# Reading the Face of a TIR Domain

The target is a TIR domain-containing protein known from metagenomes; the sequence may be just one domain of it. TIR domains are signalling modules found in immune proteins across many forms of life. The binder is a nanobody, a single antibody domain that reaches its target through loops called CDRs.

Target sequence: MNLSEGPIDIELLKRKMAGAHSLLIMLSNEYIEGMKDPEDEYHLGLNVQIQQAAKGEQDVYLLIRRPIEKDNFSLVMDMLAGSRLKTIVFFDPEDKEDTEMATRIIRFAMASWA

Starting binder: EVQLQASGGGFVQPGGSLRLSCAASGATLSTGSMGWFRQAPGKEREFVSAIRSYPVDFHYYADSVKGRFTISRDNSKNTVYLQMNSLRAEDTATYYCAWGRAFLLGGNYPYWGQGTQVTVSS

The predicted pose of the binder on its target:
């Protein structure tokens, strides 16, 4: 249930994710493009999140900002093969009601943990 | 007032095929996600497959049915289909369709159709 944005301490991120019961990963075209580019500030952080999710050890929830390109979405879904994917919610960040609804759906879906 | 009508169930021998349909009214399939779930007697309801067209075309299958079942949709009929091939005894269940704005593999959809029975037996 951990989110990190921007450049981060990779070792701290790895420790936090290893202890989490669920993983919430926020995605957008910009984040996914950054994941592909070693010089981008999001490259390591998002890659670590996706790699942890792909291990299949935690429930995975995706919160995806619209618009989203099909090729970027397909790439992430391929990388998440083997994951325990539970929920995907798409939302428009320019629409406050849509954003609030998406947040409630994700929070409700993630309510279970041990 | 979303209404979903599931149909197409029946009796079939192992290895046979069936095609389920879920016709929607009061909802446009292109604005949400449609899922198929199934429940056998004495078991919990489980995810089978789901499809969505916006913002991207996407479909997903439970591992237990991947390669045997195919989900598709016909927007002109506002209907989603589940083609079930190579059926096995363990596919015997009541099959339900559901609709909602989120892609929900855990089955917490707000709208559900009535079930259609699939029985695979010699």
């Amino acid at each position: 249930m951990n989110l990190s944005e921007g450049p981060i301490d990779i070792e701290l991120l790895k420790r936090k994710m290893a202890g989490a019961h669920s993983l919430l990963i926020m995605l957008s075209n910009e984040y996914i493009e950054g994941m592909k580019d070693p010089e981008d500030e999001y490259h390591l952080g998002l890659n670590v999140q996706i790699q942890q999710a792909a291990k299949g050890e935690q429930d995975v929830y995706l919160l995806i900002r619209r618009p989203i390109e099909k090729d970027n979405f397909s790439l992430v879904m391929d990388m998440l093969a083997g994951s325990r994917l539970k929920t995907i919610v798409f939302f428009d960040p320019e629409d406050k009601e849509d954003t609030e609804m998406a947040t409630r759906i994700i929070r409700f879906a993630m309510a279970s943990w041990a | 007032e979303v209404q979903l009508q599931a149909s197409g169930g029946g009796f079939v021998q192992p290895g046979g095929s069936l095609r389920l349909s879920c016709a929607a009214s009061g909802a446009t399939l292109s604005t949400g996600s449609m899922g198929w779930f199934r429940q056998a007697p004495g078991k919990e309801r489980e995810f089978v497959s789901a499809i969505r067209s916006y913002p991207v075309d996407f479909h997903y299958y439970a591992d237990s049915v991947k390669g045997r079942f195919t989900i598709s949709r016909d927007n002109s009929k506002n209907t989603v289909y589940l083609q079930m091939n190579s059926l096995r005894a363990e596919d015997t269940a009541t099959y339900y369709c559901a609709w909602g704005r989120a892609f929900l593999l855990g089955g917490n959809y707000p709208y559900w159709g009535q079930g259609t029975q699939v029985t695979v037996s010699s």

Numbering simply counts along each chain as shown. In this document, statements about binding come from computation, structures included, and not from experiment.

## The target's site

Look first at the target's strand T87, I88, V89 and F90. It offers backbone to pair with and mostly hydrophobic side chains. Beside it are helix residues K70, F73, M77, M101 and I105, and loop residues R66, I68, L85 and K86. So the surface is greasy, with positive charges around it.

The starting binder meets it with two loops. From CDR2, R52, Y54, P55, V56 and F58 cover the region from R66 to F90. From CDR3, F103 and L105 pair backbone to backbone with the target's I88 and K86, while L104 touches T87. This is our first baseline.

## The tip of CDR3

Will L104Y let the binder engage the target more strongly?

Result: Yes, much more strongly, by prediction, and the mutant becomes the baseline. L104 rests on the target's T87, and so does Y104. Around it, the binder's A102 gains contact with V89, F103 with F90, and G106 a backbone hydrogen bond with K86. Tyrosine's larger, partly polar ring probably suits this spot beside a threonine.

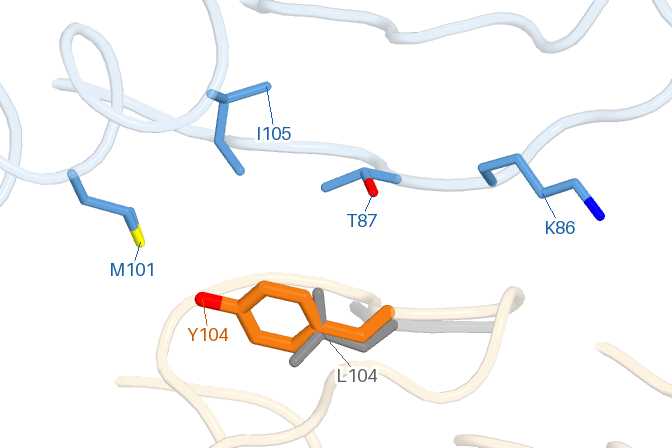
Close-up of L104Y, with the old side chain in gray, the new one in orange, and the target's K86, T87, M101 and I105 in blue. Here and below, any dashes link polar atoms that lie close in one sampled model; the text counts only contacts that most of the models share.

Next door in CDR3, does F103Y give the target a stronger partner than the baseline?

Result: No, a far weaker one is predicted, and the baseline stays. F103 pairs with the backbone of the target's I88 and lies against I88 and F90. For Y103 the model offers no reliable placement. The added hydroxyl is perhaps unwelcome among such hydrophobic neighbors.

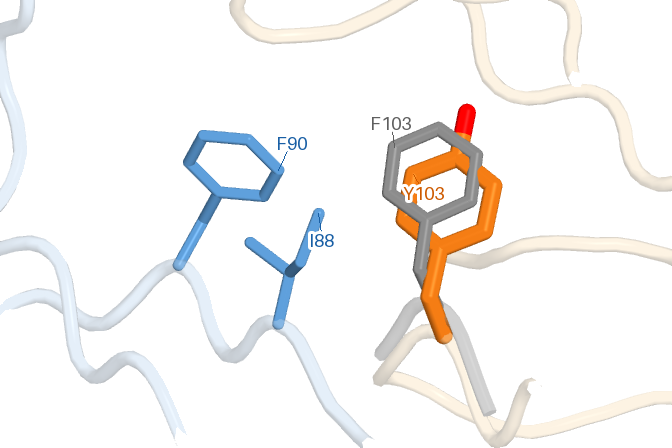
Close-up of F103Y beside the target's I88 and F90.

If Y54I in CDR2 were made together with Y104N and L105V in CDR3, would you call the result a stronger or weaker binder?

Result: Much weaker, according to the model, so the baseline holds. Y54 loses its hydrogen bond to the target's R66, and I54 finds no lasting contact. N104 has only marginal contact with K86 and T87. V105 keeps its backbone bond to K86 but no longer reaches L85. Isoleucine cannot replace tyrosine's side-chain hydrogen bond, which may contribute, but the three mutations cannot be separated.

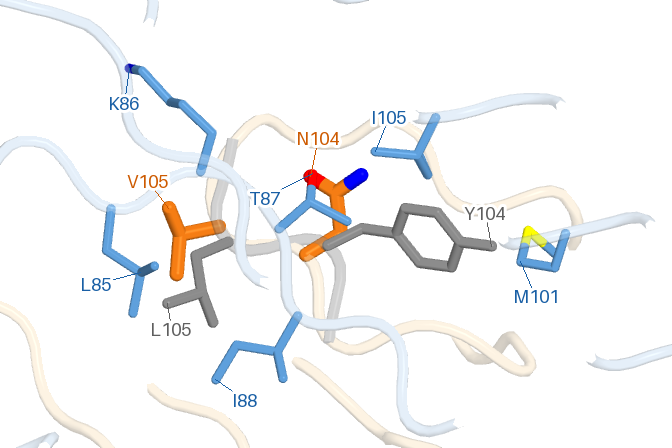
Close-up of Y104N and L105V with the target's L85, K86, T87, I88, M101 and I105.

Is F103Q bad news for binding?

Result: Yes, very bad news, as predicted, and the mutant is set aside. The aromatic F103, settled on the target's I88 and F90, gives way to a polar Q103 that the model cannot place with confidence. A polar amide likely pays a price for facing two hydrophobic residues.

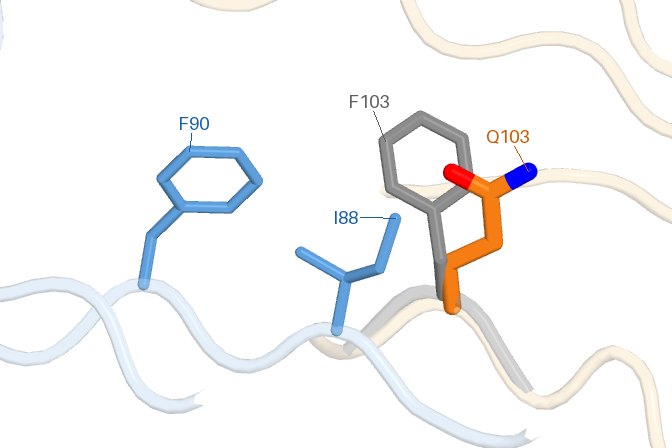
Close-up of F103Q beside the target's I88 and F90.

How does L105K, also in CDR3, change binding to the target?

Result: It erodes binding, the model expects, and the baseline is kept. K105 retains the backbone bond and side-chain contact with the target's K86, but gives up L85. Elsewhere, D57 loses its backbone hydrogen bond to K70, G106 its bond with K86, and F103 its contact with F90, while F58 gains I88. Placing one lysine against another probably brings repulsion between like charges.

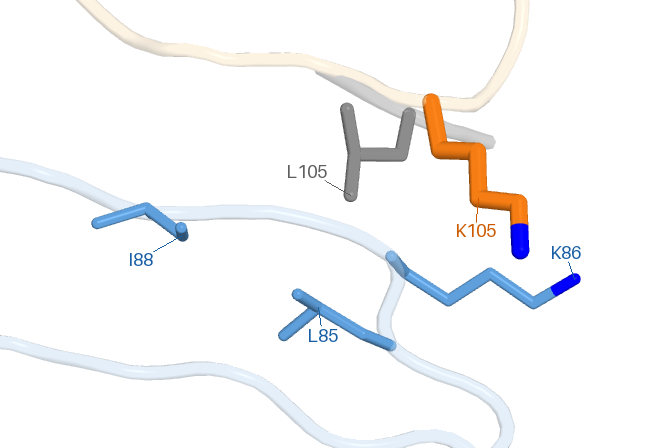
Close-up of L105K with the target's L85, K86 and I88.

Will Y54Q, F103W and N108D, made together, let the binder engage the target more strongly?

Result: No, far less strongly, in the prediction, and nothing is carried forward. Y54 leaves its place on the target's R66 and F103 its place on I88 and F90; N108, in CDR3, has no steady contact to lose. None of the three new residues is placed reliably. Tryptophan may be too bulky for position 103, though this mutant cannot isolate that effect.

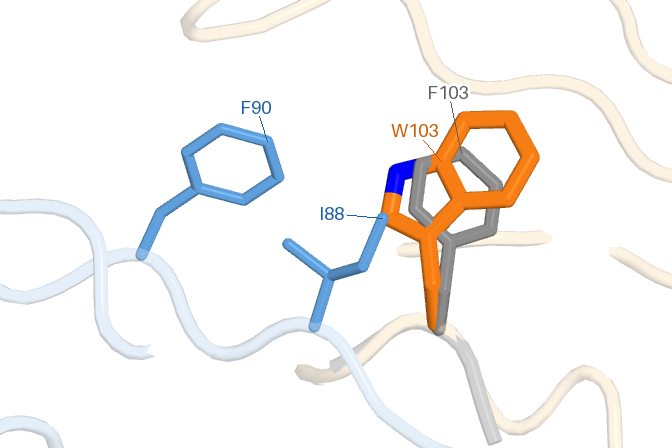
Close-up of F103W beside the target's I88 and F90.

## The CDR2 face

Now move to CDR2. Does D57E make the binder a stronger partner for the target?

Result: No, a far weaker one by prediction, and the baseline remains. The backbone of D57 hydrogen-bonds to the target's K70; E57 has no steady contact. Nearby, Y54 trades its bond with R66 for one to the backbone of I68, P55 leaves R66 and V56 leaves F73, although R52 gains F73 and Y54 gains F90. The charge is unchanged, so glutamate's extra length is the likelier cause.

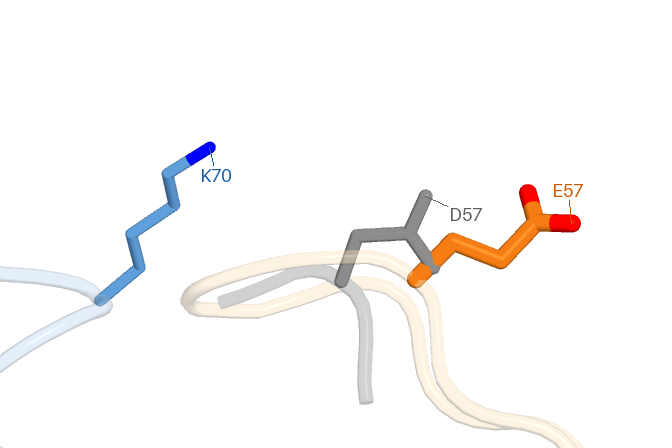
Close-up of D57E with the target's K70.

With R52Y, is the binder stronger or weaker?

Result: Much weaker, the model predicts, so R52 stays in the baseline. Both R52 and Y52 lie on the target's F90, so that contact explains nothing. The differences are around it: Y54 loses its hydrogen bond to R66, and P55 loses R66 and I68, while F58 picks up I68 and K70. Perhaps the differently shaped aromatic side chain disturbs its neighbors.

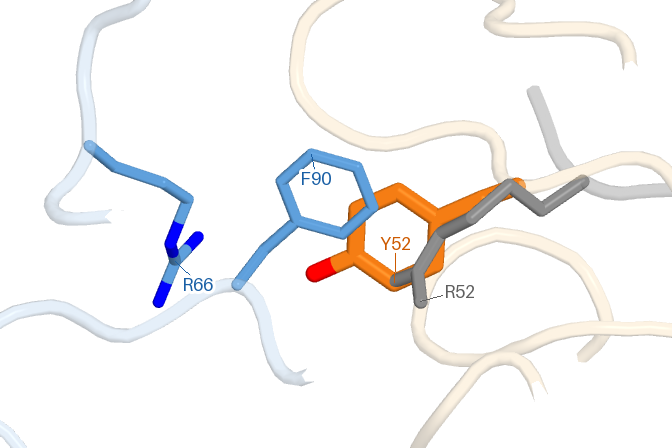
Close-up of R52Y with the target's R66 and F90.

## The strand contact and its neighbors

Return to position 103, in CDR3. Is F103I bad news for the binder?

Result: No, it's good news, as the model sees it: a plain improvement, and the new baseline. I103 keeps the backbone bond with the target's I88 and still touches its side chain, though contact with F90 drops out. F58 gains I88, while D57 loses its backbone bond to K70. A compact, wholly hydrophobic side chain probably suits I88 well.

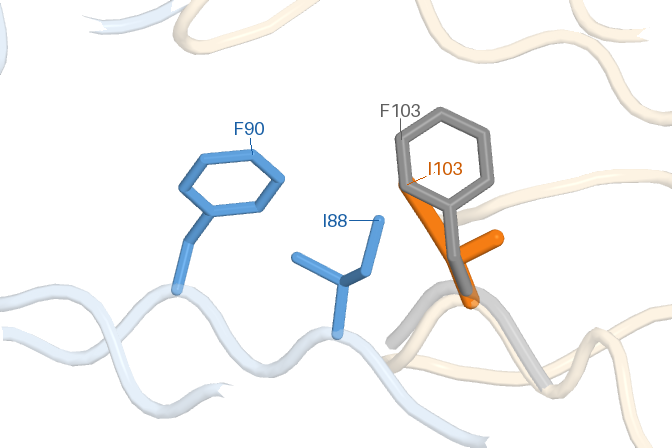
Close-up of F103I beside the target's I88 and F90.

How does Y104W change binding?

Result: It erodes binding badly, by prediction, and Y104 is retained. W104 still touches the target's T87 and I105, just as Y104 does. The one listed loss is A102's contact with V89. Tryptophan's greater bulk may be hard to accommodate here, but the contacts alone hardly account for so large a drop.

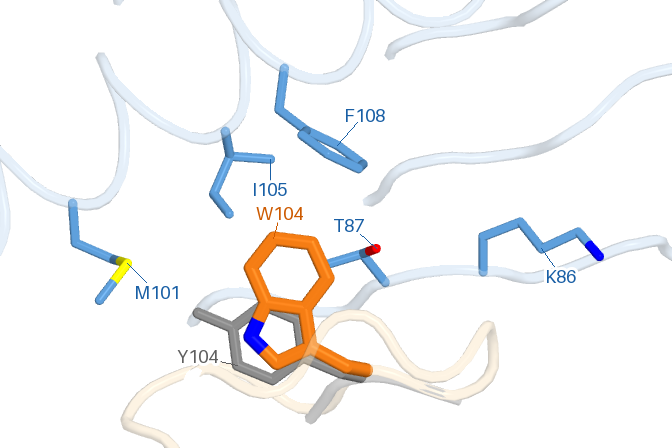
Close-up of Y104W with the target's K86, T87, M101, I105 and F108.

Will G106A, near the end of the same contact stretch, strengthen the binder's hold?

Result: No, the hold is predicted to be weaker, and the baseline is unchanged. A106 preserves the backbone hydrogen bond with the target's K86 and even adds side-chain contact with it. The contacts therefore do not explain the loss; the extra methyl group may simply be poorly tolerated.

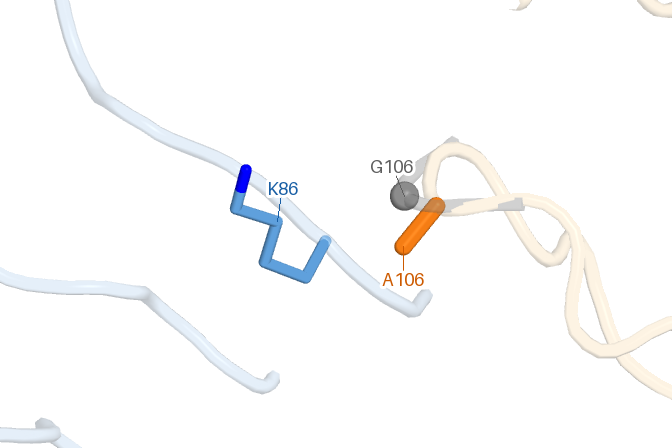
Close-up of G106A with the target's K86.

## Hydrophobic contacts in both loops

In CDR2, does V56A give the target a stronger partner?

Result: No, a weaker one is expected, and V56 stays. V56 touches the target's K70, F73 and F90; A56 keeps only K70. Y54 swaps its R66 hydrogen bond for one to the backbone of I68 and gains contact with I68 and F90, but P55 loses R66 and F58 loses I88. Alanine's smaller side chain probably leaves the two phenylalanines less well covered.

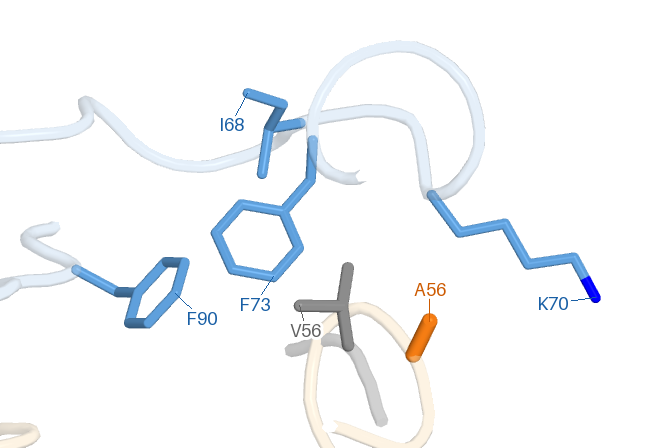
Close-up of V56A with the target's I68, K70, F73 and F90.

If I103V, Y104L and L105G were combined in CDR3, would the binder be stronger or weaker?

Result: Much weaker in the prediction, and the baseline stands. I103 and L105 pair with the backbone of the target's I88 and K86, and Y104 covers T87 and I105; none of the replacements has a reliable placement. Glycine offers no side chain to meet L85, a likely part of the problem, but the blame cannot be divided.

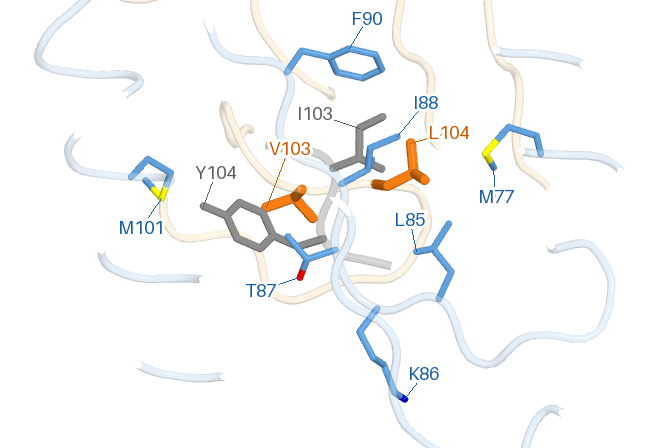
Close-up of I103V and Y104L with the target's M77, L85, K86, T87, I88, F90 and M101.

Is it bad news to combine F58L in CDR2 with Y104G and G106P in CDR3?

Result: Yes, very bad news, the model suggests, and none of the three is kept. F58 sits on the target's F73, M77 and I88, Y104 on T87 and I105, and G106 bonds to the backbone of K86. All three replacements lack a dependable position. Losing the aromatic ring at 104 plausibly hurts, but the shares of the other two are unknown.

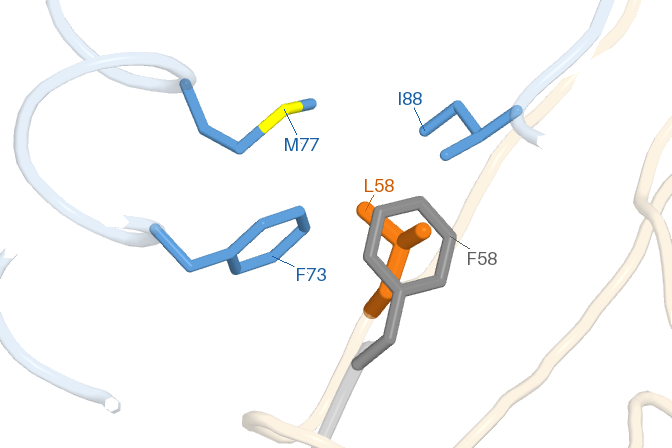
Close-up of F58L with the target's F73, M77 and I88.

## The flanks of CDR3

How does L105I change binding to the target?

Result: It leaves binding about as is, by prediction, and the baseline keeps L105. Either residue touches the target's L85 and K86 and pairs with the backbone of K86. The two side chains are equal in size and both hydrophobic, which fits the even outcome.

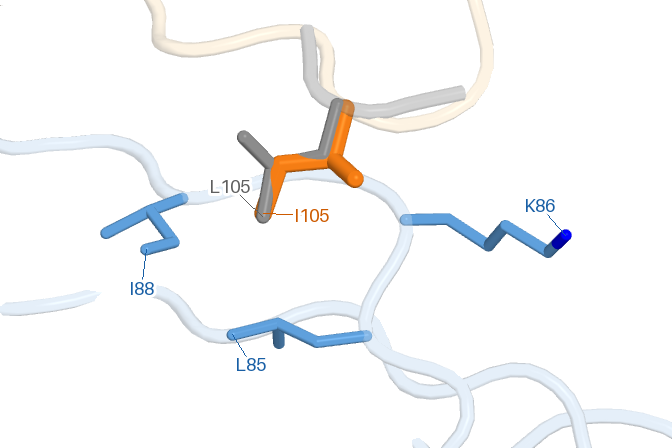
Close-up of L105I with the target's L85, K86 and I88.

Will R101K, at the start of this stretch, let the binder engage more strongly?

Result: No, about as strongly, the model predicts, and the baseline does not change. R101 forms salt bridges with the target's E97 and D98 and touches M101. K101 keeps E97 and M101 but gives up the bridge to D98. The positive charge survives, which may be why little changes.

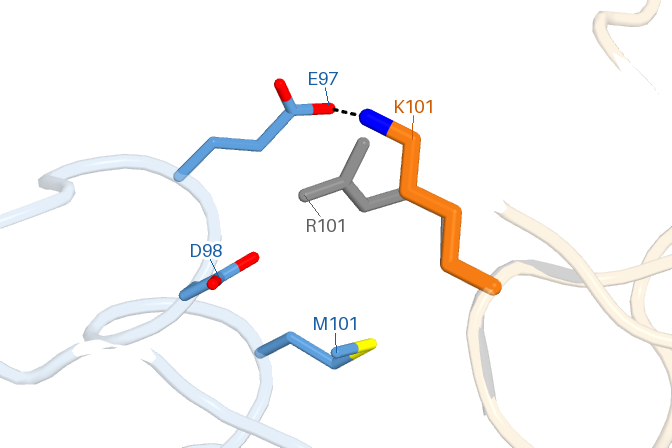
Close-up of R101K with the target's E97, D98 and M101.

Do S53E in CDR2 and R101Q and L105I in CDR3 together make a stronger partner?

Result: Yes, a plainly stronger one in the prediction, and the mutant becomes the baseline. Neither S53 nor E53 has steady contact. Q101 gives up both salt bridges and only grazes the target's M101 and I105, while I105 repeats the contacts of L105. The contacts do not explain the gain. Making the binder less positive may help near R66, K70 and K86, but no mutant separates S53E from R101Q.

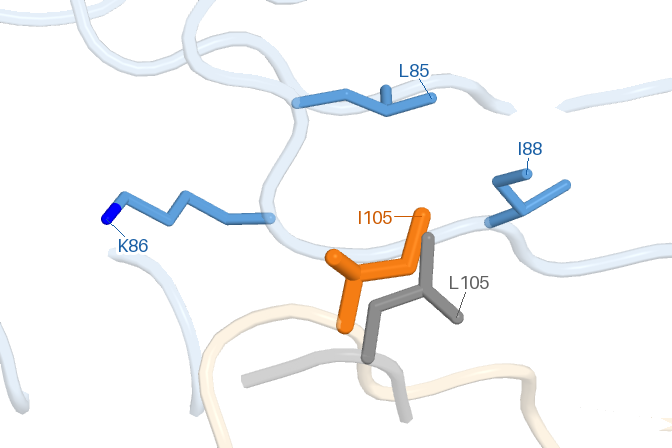
Close-up of L105I, from the mutant that also carries S53E and R101Q, with the target's L85, K86 and I88.

## The finished interface

That last mutant is the best design overall, predicted to bind far better than the start. It carries S53E, R101Q, F103I, L104Y and L105I.

Final binder: EVQLQASGGGFVQPGGSLRLSCAASGATLSTGSMGWFRQAPGKEREFVSAIREYPVDFHYYADSVKGRFTISRDNSKNTVYLQMNSLRAEDTATYYCAWGQAIYIGGNYPYWGQGTQVTVSS

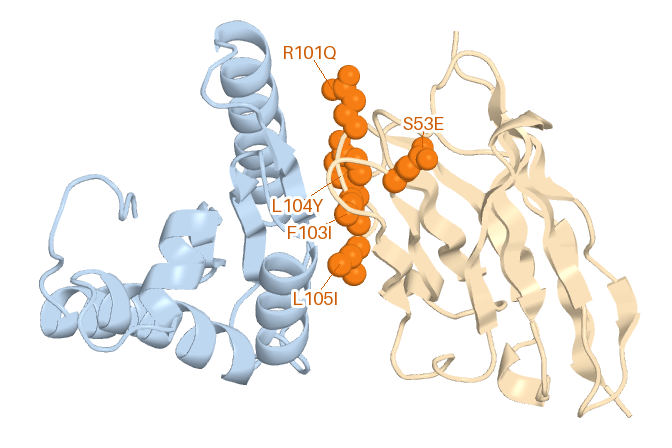
The whole final complex, with the target in pale blue, the binder in pale orange, and the side chains that differ from the start as orange spheres.

## What this target wants from a binder

The predictions favor a CDR3 that pairs along the target's strand. Position 103 wants a compact hydrophobic side chain: isoleucine is preferred to phenylalanine, while tyrosine and glutamine fare badly. Position 104 wants tyrosine, ahead of both leucine and tryptophan. Position 105 accepts leucine or isoleucine against L85 and K86, but not lysine. Position 106 favors glycine over alanine.

In CDR2, the predictions favor keeping R52, V56 and D57; even the modest changes V56A and D57E cost binding. Y54 and F58 make useful-looking contacts with R66 and with F73 and M77, but they are replaced only alongside other residues, so their own worth remains unproven.

Avoid polar side chains facing I88 and F90, and avoid a positive charge at 105. Do not assume that every salt bridge pays: the best design does without those of R101. Finally, be wary of counting contacts, since Y104W and G106A keep their own and still lose ground in the model.